The surface covered by this nanobody combined an acidic helix, a hydrophobic patch and several charged loops. It belonged to a peptidase C39-like domain-containing protein from Frankia, and the sequence shown may be just one domain. Every structure and every effect on binding described here was computed, not measured.

Target: MDSPFAIRRHVPNSPDALHCAQASLIRTLETLGHAEQMTLDQADEITGFREGVETWPYSMLAWLGENGYEVRHEDALDAVALMRDAETELRRSGLDDETLEYFLDISDFSREGAAIARCLASGNLTFVPGIPDPRRLTDRIDARWLPLLSLDAAVLAERERDGFEGHMVLVTGFVGQCAVIQDPGPPSRWDWVVPLSRVSVALRSPADTSGTITYIRRKAGRGGIPHVST

Starting nanobody: EVQLVESGGGLVQAGGSLRLSCAASGFTVSTYSMYWYRQAPGKEREWVAAIYSTGKIRYADSVKGRFTISRDNSKNTVYLQMNSLKPEDTAVYYCNVRGGGFGGFSIDYWGQGTQVTVSS

Structure prediction before any mutation:
């Protein structure tokens, strides 16, 4: 098993299972050599977590672009269109009327639009509209991108569960046609070897447009440490 | 661990009333959106009522004016008051929780269901 990423420690989800994005963010930053150890409270602030409000990725992505990271975010949802008119973009994505009403009521799209504007202004973030392609994971990891996947955990684990379990995991390497996954859980699973075909199904559950892949790497020169050109 | 336990189902004559309860554990009901769905034999599961984390309430057209969703945050419980019941309301009724958001942990979790049978 080859991985270009050193694992420093495991960061499990909180006991209430509501902080997988925050745990994954902390693990991402530690893996990429971020100097300051981050707390869950700091990660809550960065991700824009607020009780009773839908958490969208844009606050996290903006922070990354503003803090010395290069980001590529692959998502069928068009962030620029969402910023301009969230209802129109959500309707275009094929939501039924009740699901659309749910997202419009529990989301703060004024705040999310401002976060998307920060993403664009940073100059370090590329939005890639479209269905994520997990076949590119190998090439991206070889180029030192750390992939952060949003997918259906029940499908990934081959659990029969009535519903959808949206979840965030890291892919840190490969063994043949299998991905090496770091899953904060619950239950947490480290160095979990999963066929890429199953990762692909999990990314497309409950619909082809559901999953995302966010590629993150440290921008050269941000650490203040010069590197030697060869 | 997230758990949803429905109760209050049973056999009732047309025109009667029942009150369903959904006791939640592992999360706070006011933080999430709570739903009632139902499934009649051989049919797809259909939405009945919702109470969102914001407090907004919505009903399917087929039950509007007859059913009332509510929650008691002190008991971490959601209710469905069903009045003027009809034989076509016969179904297994499911509690469902939704929320958590992107990139974070998003849940869509179902209880085991409680049977409601309305006799003509």
């Amino acid at each position: 098993m080859d991985s270009p990423f050193a694992i420093r420690r495991h960061v499990p989800n909180s006991p209430d299972a509501l902080h997988c994005a925050q745990a994954s963010l902390i693990r991402t930053l530690e893996t990429l050599g971020h100097a300051e150890q981050m707390t869950l409270d700091q990660a809550d602030e960065i991700t824009g977590f607020r009780e009773g409000v839908e958490t969208w990725p844009y606050s996290m992505l903006a922070w990354l672009g503003e803090n010395g990271y290069e980001v590529r975010h692959e998502d069928a949802l068009d962030a620029v269109a969402l910023m301009r008119d969230a209802e129109t973009e959500l309707r275009r994505s094929g939501l039924d009327d009740e699901t659309l009403e749910y997202f419009l009521d529990i989301s703060d799209f004024s705040r999310e639009g401002a976060a998307i504007a920060r993403c664009l202004a940073s100059g370090n973030l590329t939005f890639v509209p479209g269905i994520p392609d997990p076949r590119r994971l190998t090439d991206r990891i070889d180029a030192r991108w750390l992939p952060l996947l949003s997918l259906d955990a029940a499908v990934l684990a081959e659990r029969e569960r009535d519903g959808f379990e949206g979840h965030m995991v890291l892919v840190t390497g490969f063994v043949g046609q299998c991905a090496v996954i770091q899953d904060p859980g619950p239950p947490s699973r480290w160095d979990w070897v999963v066929p890429l075909s199953r990762v692909s199904v999990a990314l497309r559950s409950p619909a082809d447009t559901s999953g995302t892949i966010t590629y993150i790497r440290r921008k050269a020169g941000r650490g203040g440490i010069p590197h030697v050109s060869t | 661990e997230v758990q949803l336990v429905e109760s209050g189902g049973g056999l009732v004559q047309a025109g009667g009333s029942l009150r369903l309860s959904c006791a939640a554990s592992g999360f706070t009901v006011s933080t999430y959106s709570m739903y009632w769905y139902r499934q009649a034999p051989g049919k797809e599961r259909e939405w009945v009522a919702a109470i969102y984390s914001t407090g907004k309430i919505r009903y399917a057209d087929s039950v509007k004016g007859r059913f009332t969703i509510s929650r008691d945050n002190s008991k971490n419980t959601v209710y469905l008051q069903m009045n003027s019941l009809k034989p076509e309301d016969t179904a297994v009724y499911y509690c469902n929780v939704r929320g958590g958001g992107f990139g974070g942990f998003s849940i869509d979790y179902w209880g085991q269901g409680t049977q409601v049978t309305v006799s003509s």

Numbering runs sequentially along each chain, not by an antibody scheme. Initially, the binder's CDR2 and nearby residues met the target helix bearing E98, E101, Y102 and D105. CDR3 reached the target's hydrophobic W56, P57 and M168 and ran alongside its R161–G166 segment.

## Candidate 1: F105Q

Replacing the CDR3 phenylalanine F105 with glutamine gave a predicted loss. The ring had rested against target L18 and C20, and the variant could not be placed reliably. A polar amide may have suited that spot less well in this background.

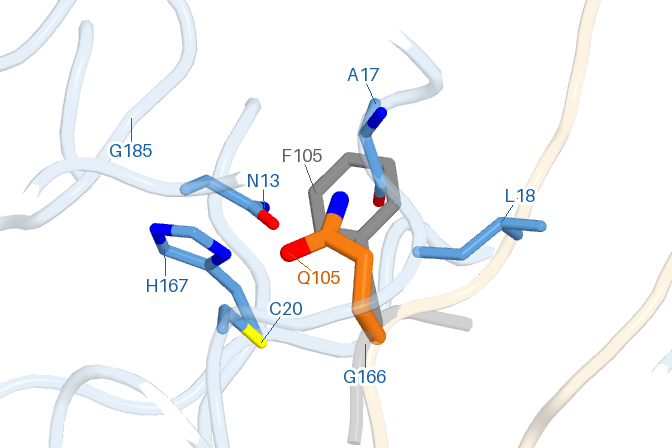
F105Q near target L18 and C20, with the old side chain gray, the new one orange and target residues blue. Dashes in these pictures mark polar contacts in a single prediction; a bond that most other predictions lack is treated as absent in the text.

## Candidate 2: T31D/Y52T/D108S

With one substitution in each CDR, T31D/Y52T/D108S scored below the starting design. Binder T31 had touched target E51, binder Y52 had lain along the helix and hydrogen-bonded to its E98, and binder D108 had paired backbones with target F164. No dependable pose emerged, but losing the tyrosine ring or setting an acid beside E51 could have contributed.

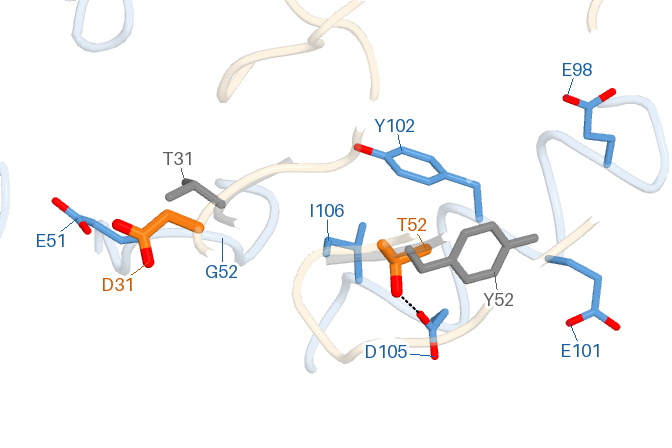
Y52T and T31D with target E51, E98, Y102 and D105.

## Candidate 3: G104K

G104K, in CDR3, was predicted to stabilize the complex and became the best design so far. The glycine had only grazed target C20, G166 and H167. Lysine formed a salt bridge with target D75 and a hydrogen bond to the target backbone at T209, while binder G103 gained a backbone hydrogen bond to target E54. The long, positive side chain probably helped by reaching partners that glycine could not.

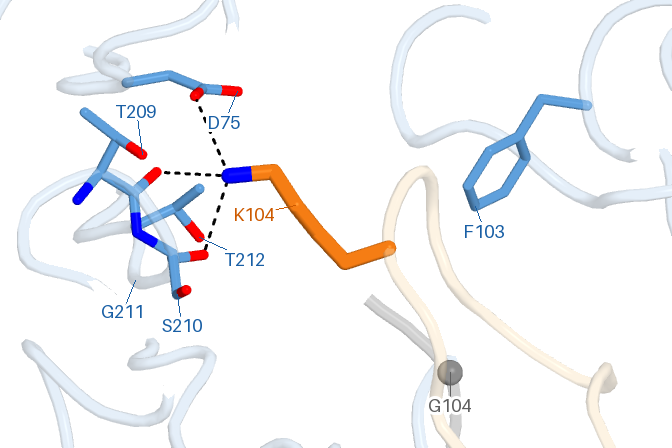
G104K near target D75 and T209, with the old binder laid onto the new pose.

## Candidate 4: T54S/R58N/G101Y

The combination T54S/R58N/G101Y fell far below the G104K design in silico. Binder T54 had hydrogen-bonded to target D105, framework R58 had formed a salt bridge with target E98, and CDR3 G101 had made little contact. The new arrangement was uncertain, so a lost charge pair and crowding by tyrosine were only possibilities.

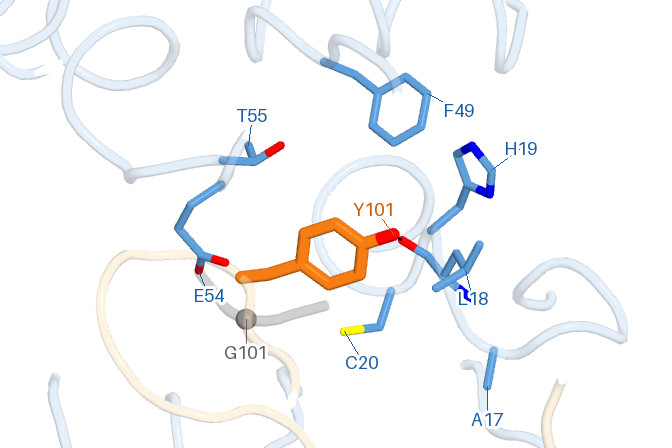
G101Y with target L18, E54 and T55.

## Candidate 5: T54E

The modelled interaction became much weaker with T54E in CDR2, and no reliable placement was found. Threonine's hydroxyl had bonded to target D105. Glutamate would bring a negative charge beside that aspartate, making repulsion a likely cause.

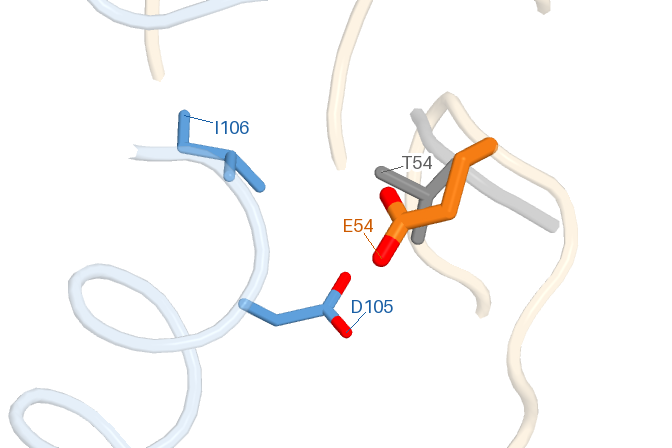
T54E near target D105 and I106, with the variant laid onto the earlier design's pose.

## Candidate 6: R98I

A large predicted loss followed R98I, at the base of CDR3. The arginine had only brushed target T99 and Y102, and the variant's position was unresolved, so the contacts did not explain the drop.

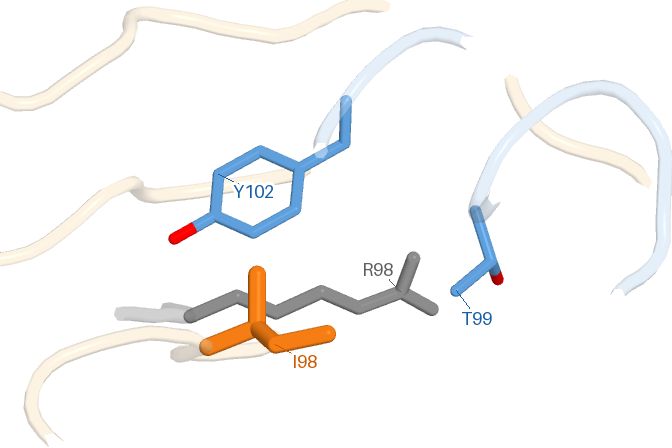
R98I beside target T99 and Y102.

## Candidate 7: G101E

G101E, in CDR3, left predicted binding essentially unchanged and was not kept. Where glycine had skimmed target E54 and T55, the glutamate's backbone hydrogen-bonded to E54. Binder F102 gained a backbone bond with target T55, but binder G99 lost its bond to target Y102, perhaps an even trade.

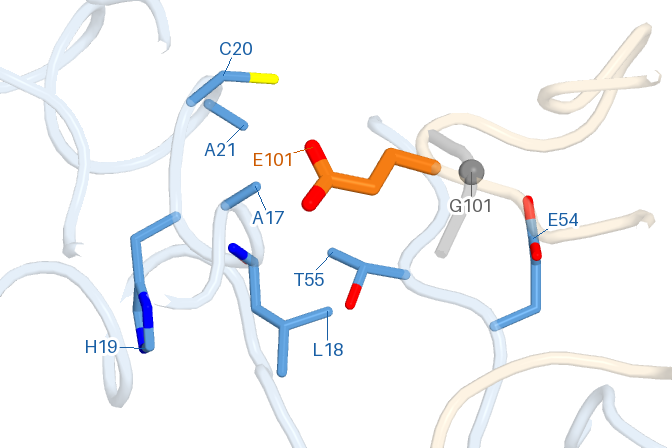
G101E with target A21, E54 and T55.

## Candidate 8: Y32I/A50H/K56Y

Spanning CDR1 and CDR2, Y32I/A50H/K56Y was predicted to destabilize the complex severely. Binder Y32 had leaned on target L18, binder A50 had scarcely reached target E98, and binder K56 had paired with target E101. Removing a positive charge from beside the acidic helix may have hurt, but with three changes and no trustworthy pose, the cause stayed open.

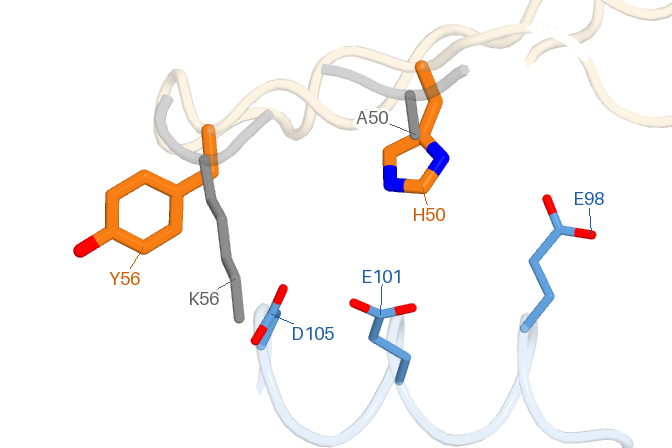
K56Y and A50H with target E98, E101 and D105.

## Candidate 9: S33F/G101Y/D108S

S33F/G101Y/D108S greatly underperformed the best design so far in silico. In CDR1, S33 had sat against target Y102; in CDR3, G101 had lain near target T55, and D108 against target F164. Two bulky rings in place of small residues might have crowded the interface, though the model was too uncertain to show this.

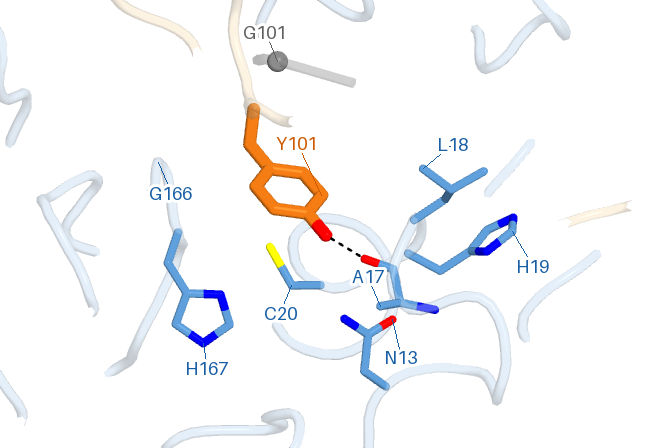
G101Y with target L18, C20 and H167.

## Candidate 10: G101R/F102I/S106N

Altering CDR3 with G101R/F102I/S106N brought a steep predicted loss and no clear pose. Binder G101 and S106 had made only marginal contact, whereas F102 had nestled among target A21, T55, W56, P57, M60 and M168. The smaller isoleucine might fill that hydrophobic site poorly, although its effect was not isolated.

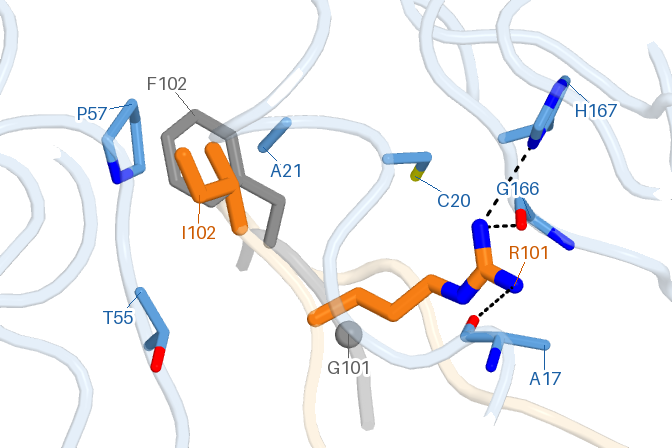
F102I and G101R near target A21, T55 and P57.

## Candidate 11: S33Y/R98K/K104L

S33Y/R98K/K104L scored below the G104K design. Binder Y33 added helix contacts, including a hydrogen bond to target D105, and binder K98 lay against target Y102. Leucine at binder position 104 touched target F103 but gave up the links to target D75 and T209. Binder T31, Y52 and S53 also lost contacts, and together these losses apparently outweighed the additions.

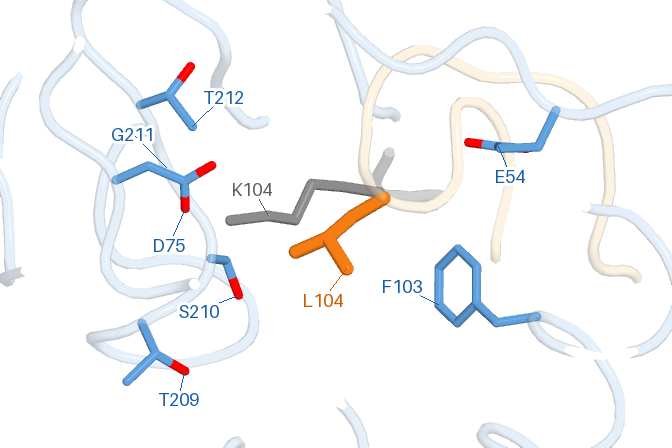
K104L with target D75, F103 and T209.

## Candidate 12: D108F

D108F, in CDR3, produced a predicted gain and joined G104K in the best design so far. Like the aspartate, phenylalanine touched target F164 and paired with its backbone. Binder W110 gained a backbone-to-backbone bond with target D162, while binder T31 and G99 lost contacts. An aromatic ring plausibly suited F164 better, and shedding a negative charge may have helped on this acidic surface.

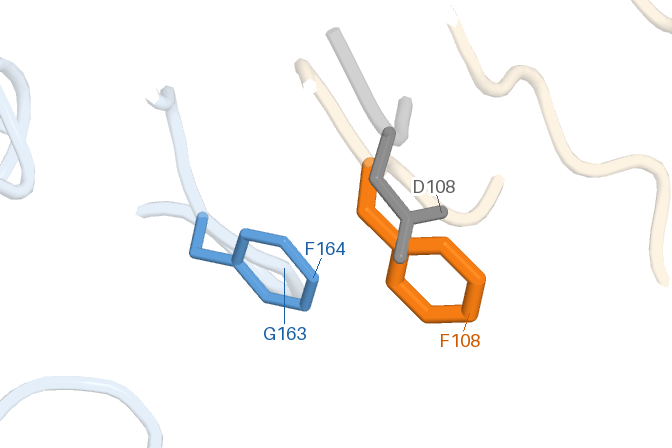
D108F beside target G163 and F164.

## Candidate 13: G101E

On the G104K/D108F background, G101E weakened the modelled interaction. Unlike the largely detached glycine, glutamate hydrogen-bonded to the backbone of target A21 and, through its own backbone, to target E54. However, binder K104 lost contact with target W56, and binder F105 exchanged target S150 and L151 for T99 and Y102. The new bonds may have come at the cost of the loop's fit elsewhere.

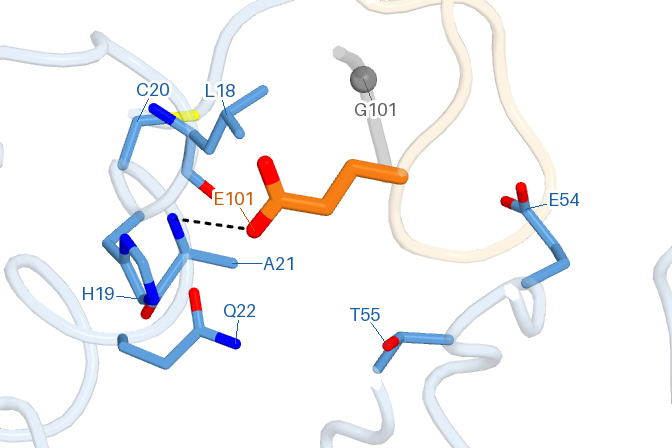
G101E near target A21, Q22 and E54.

## Candidate 14: R98K

R98K alone caused a large predicted loss. By now, this CDR3 arginine hydrogen-bonded to target T99 and pressed against target Y102; lysine hardly reached either. Binder Y35 also lost its bond to target E98, and binder F105 parted from target L151 and D152. Since both lysine and isoleucine fared poorly, arginine's reach and guanidinium group probably mattered beyond charge alone.

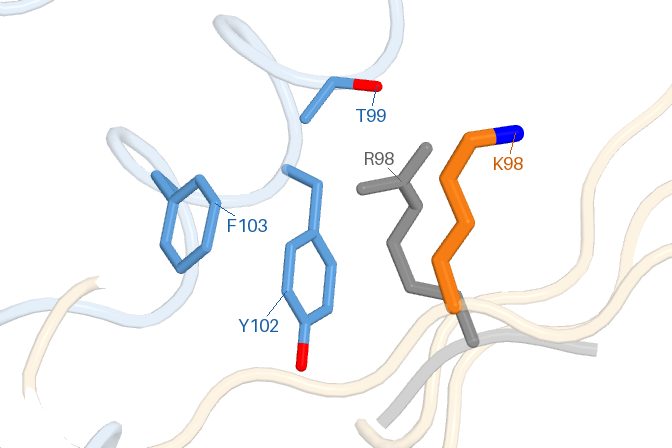
R98K with target T99, Y102 and F103.

## Candidate 15: Y35N/F105Q/S106N

Y35N/F105Q/S106N outperformed the best design so far in silico and was kept. In CDR1, N35 gave up tyrosine's hydrogen bond to target E98. In CDR3, Q105 packed less widely than phenylalanine but bonded to the backbone of target S205, while N106 retained the backbone pairing with target G166 and reached target F103. Binder K104 and W110 gained packing, and T54 and G103 lost hydrogen bonds. No single substitution could be credited. F105Q had scored poorly in candidate 1, but position 105 now had different neighbours, suggesting that context mattered.

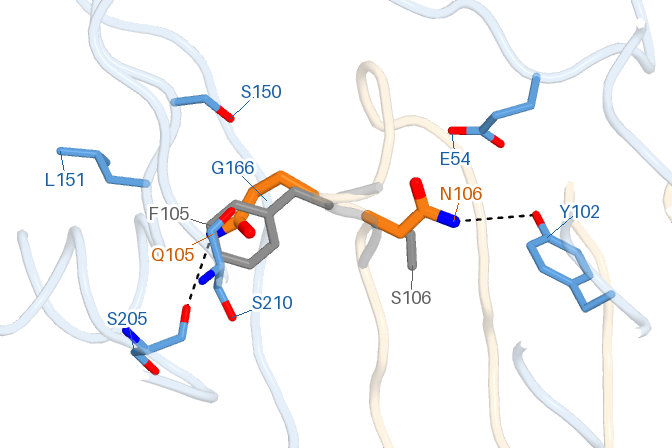
F105Q and S106N with target L151, G166, S205 and S210.

## What the predictions favored

The overall best design carried Y35N/G104K/F105Q/S106N/D108F. It scored far above the start, with moderate confidence in its predicted interface.

Final nanobody: EVQLVESGGGLVQAGGSLRLSCAASGFTVSTYSMNWYRQAPGKEREWVAAIYSTGKIRYADSVKGRFTISRDNSKNTVYLQMNSLKPEDTAVYYCNVRGGGFGKQNIFYWGQGTQVTVSS

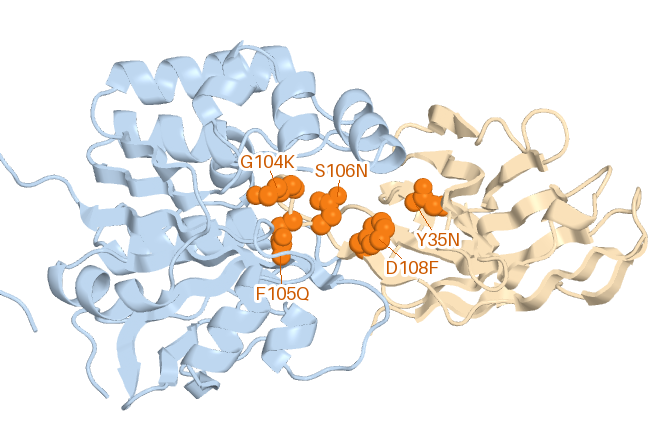
The final complex, with the target pale blue, the binder pale orange and side chains that differ from the start as orange spheres.

The predictions favored an interface carried largely by CDR3: arginine at 98 against the target helix, phenylalanine at 102 in the hydrophobic site, lysine at 104 reaching target D75, and an aromatic ring at 108 beside target F164. Amides at binder 105 and 106 were favored as a set with N35, and binder 106, 108 and 110 paired with the target's backbone. Outside CDR3, binder Y52 covered the helix, while R45, K56 and R58 supplied positive partners for target D162, D105 and E98.

The models argued against glutamate at binder position 54 and against replacing R98, and glutamate at binder 101 offered no benefit. More tentatively, since the evidence came from combined substitutions, they disfavored bulky residues at binder 33 and 101, smaller ones at 52 and 102, and removing positive charges that faced the target's acids.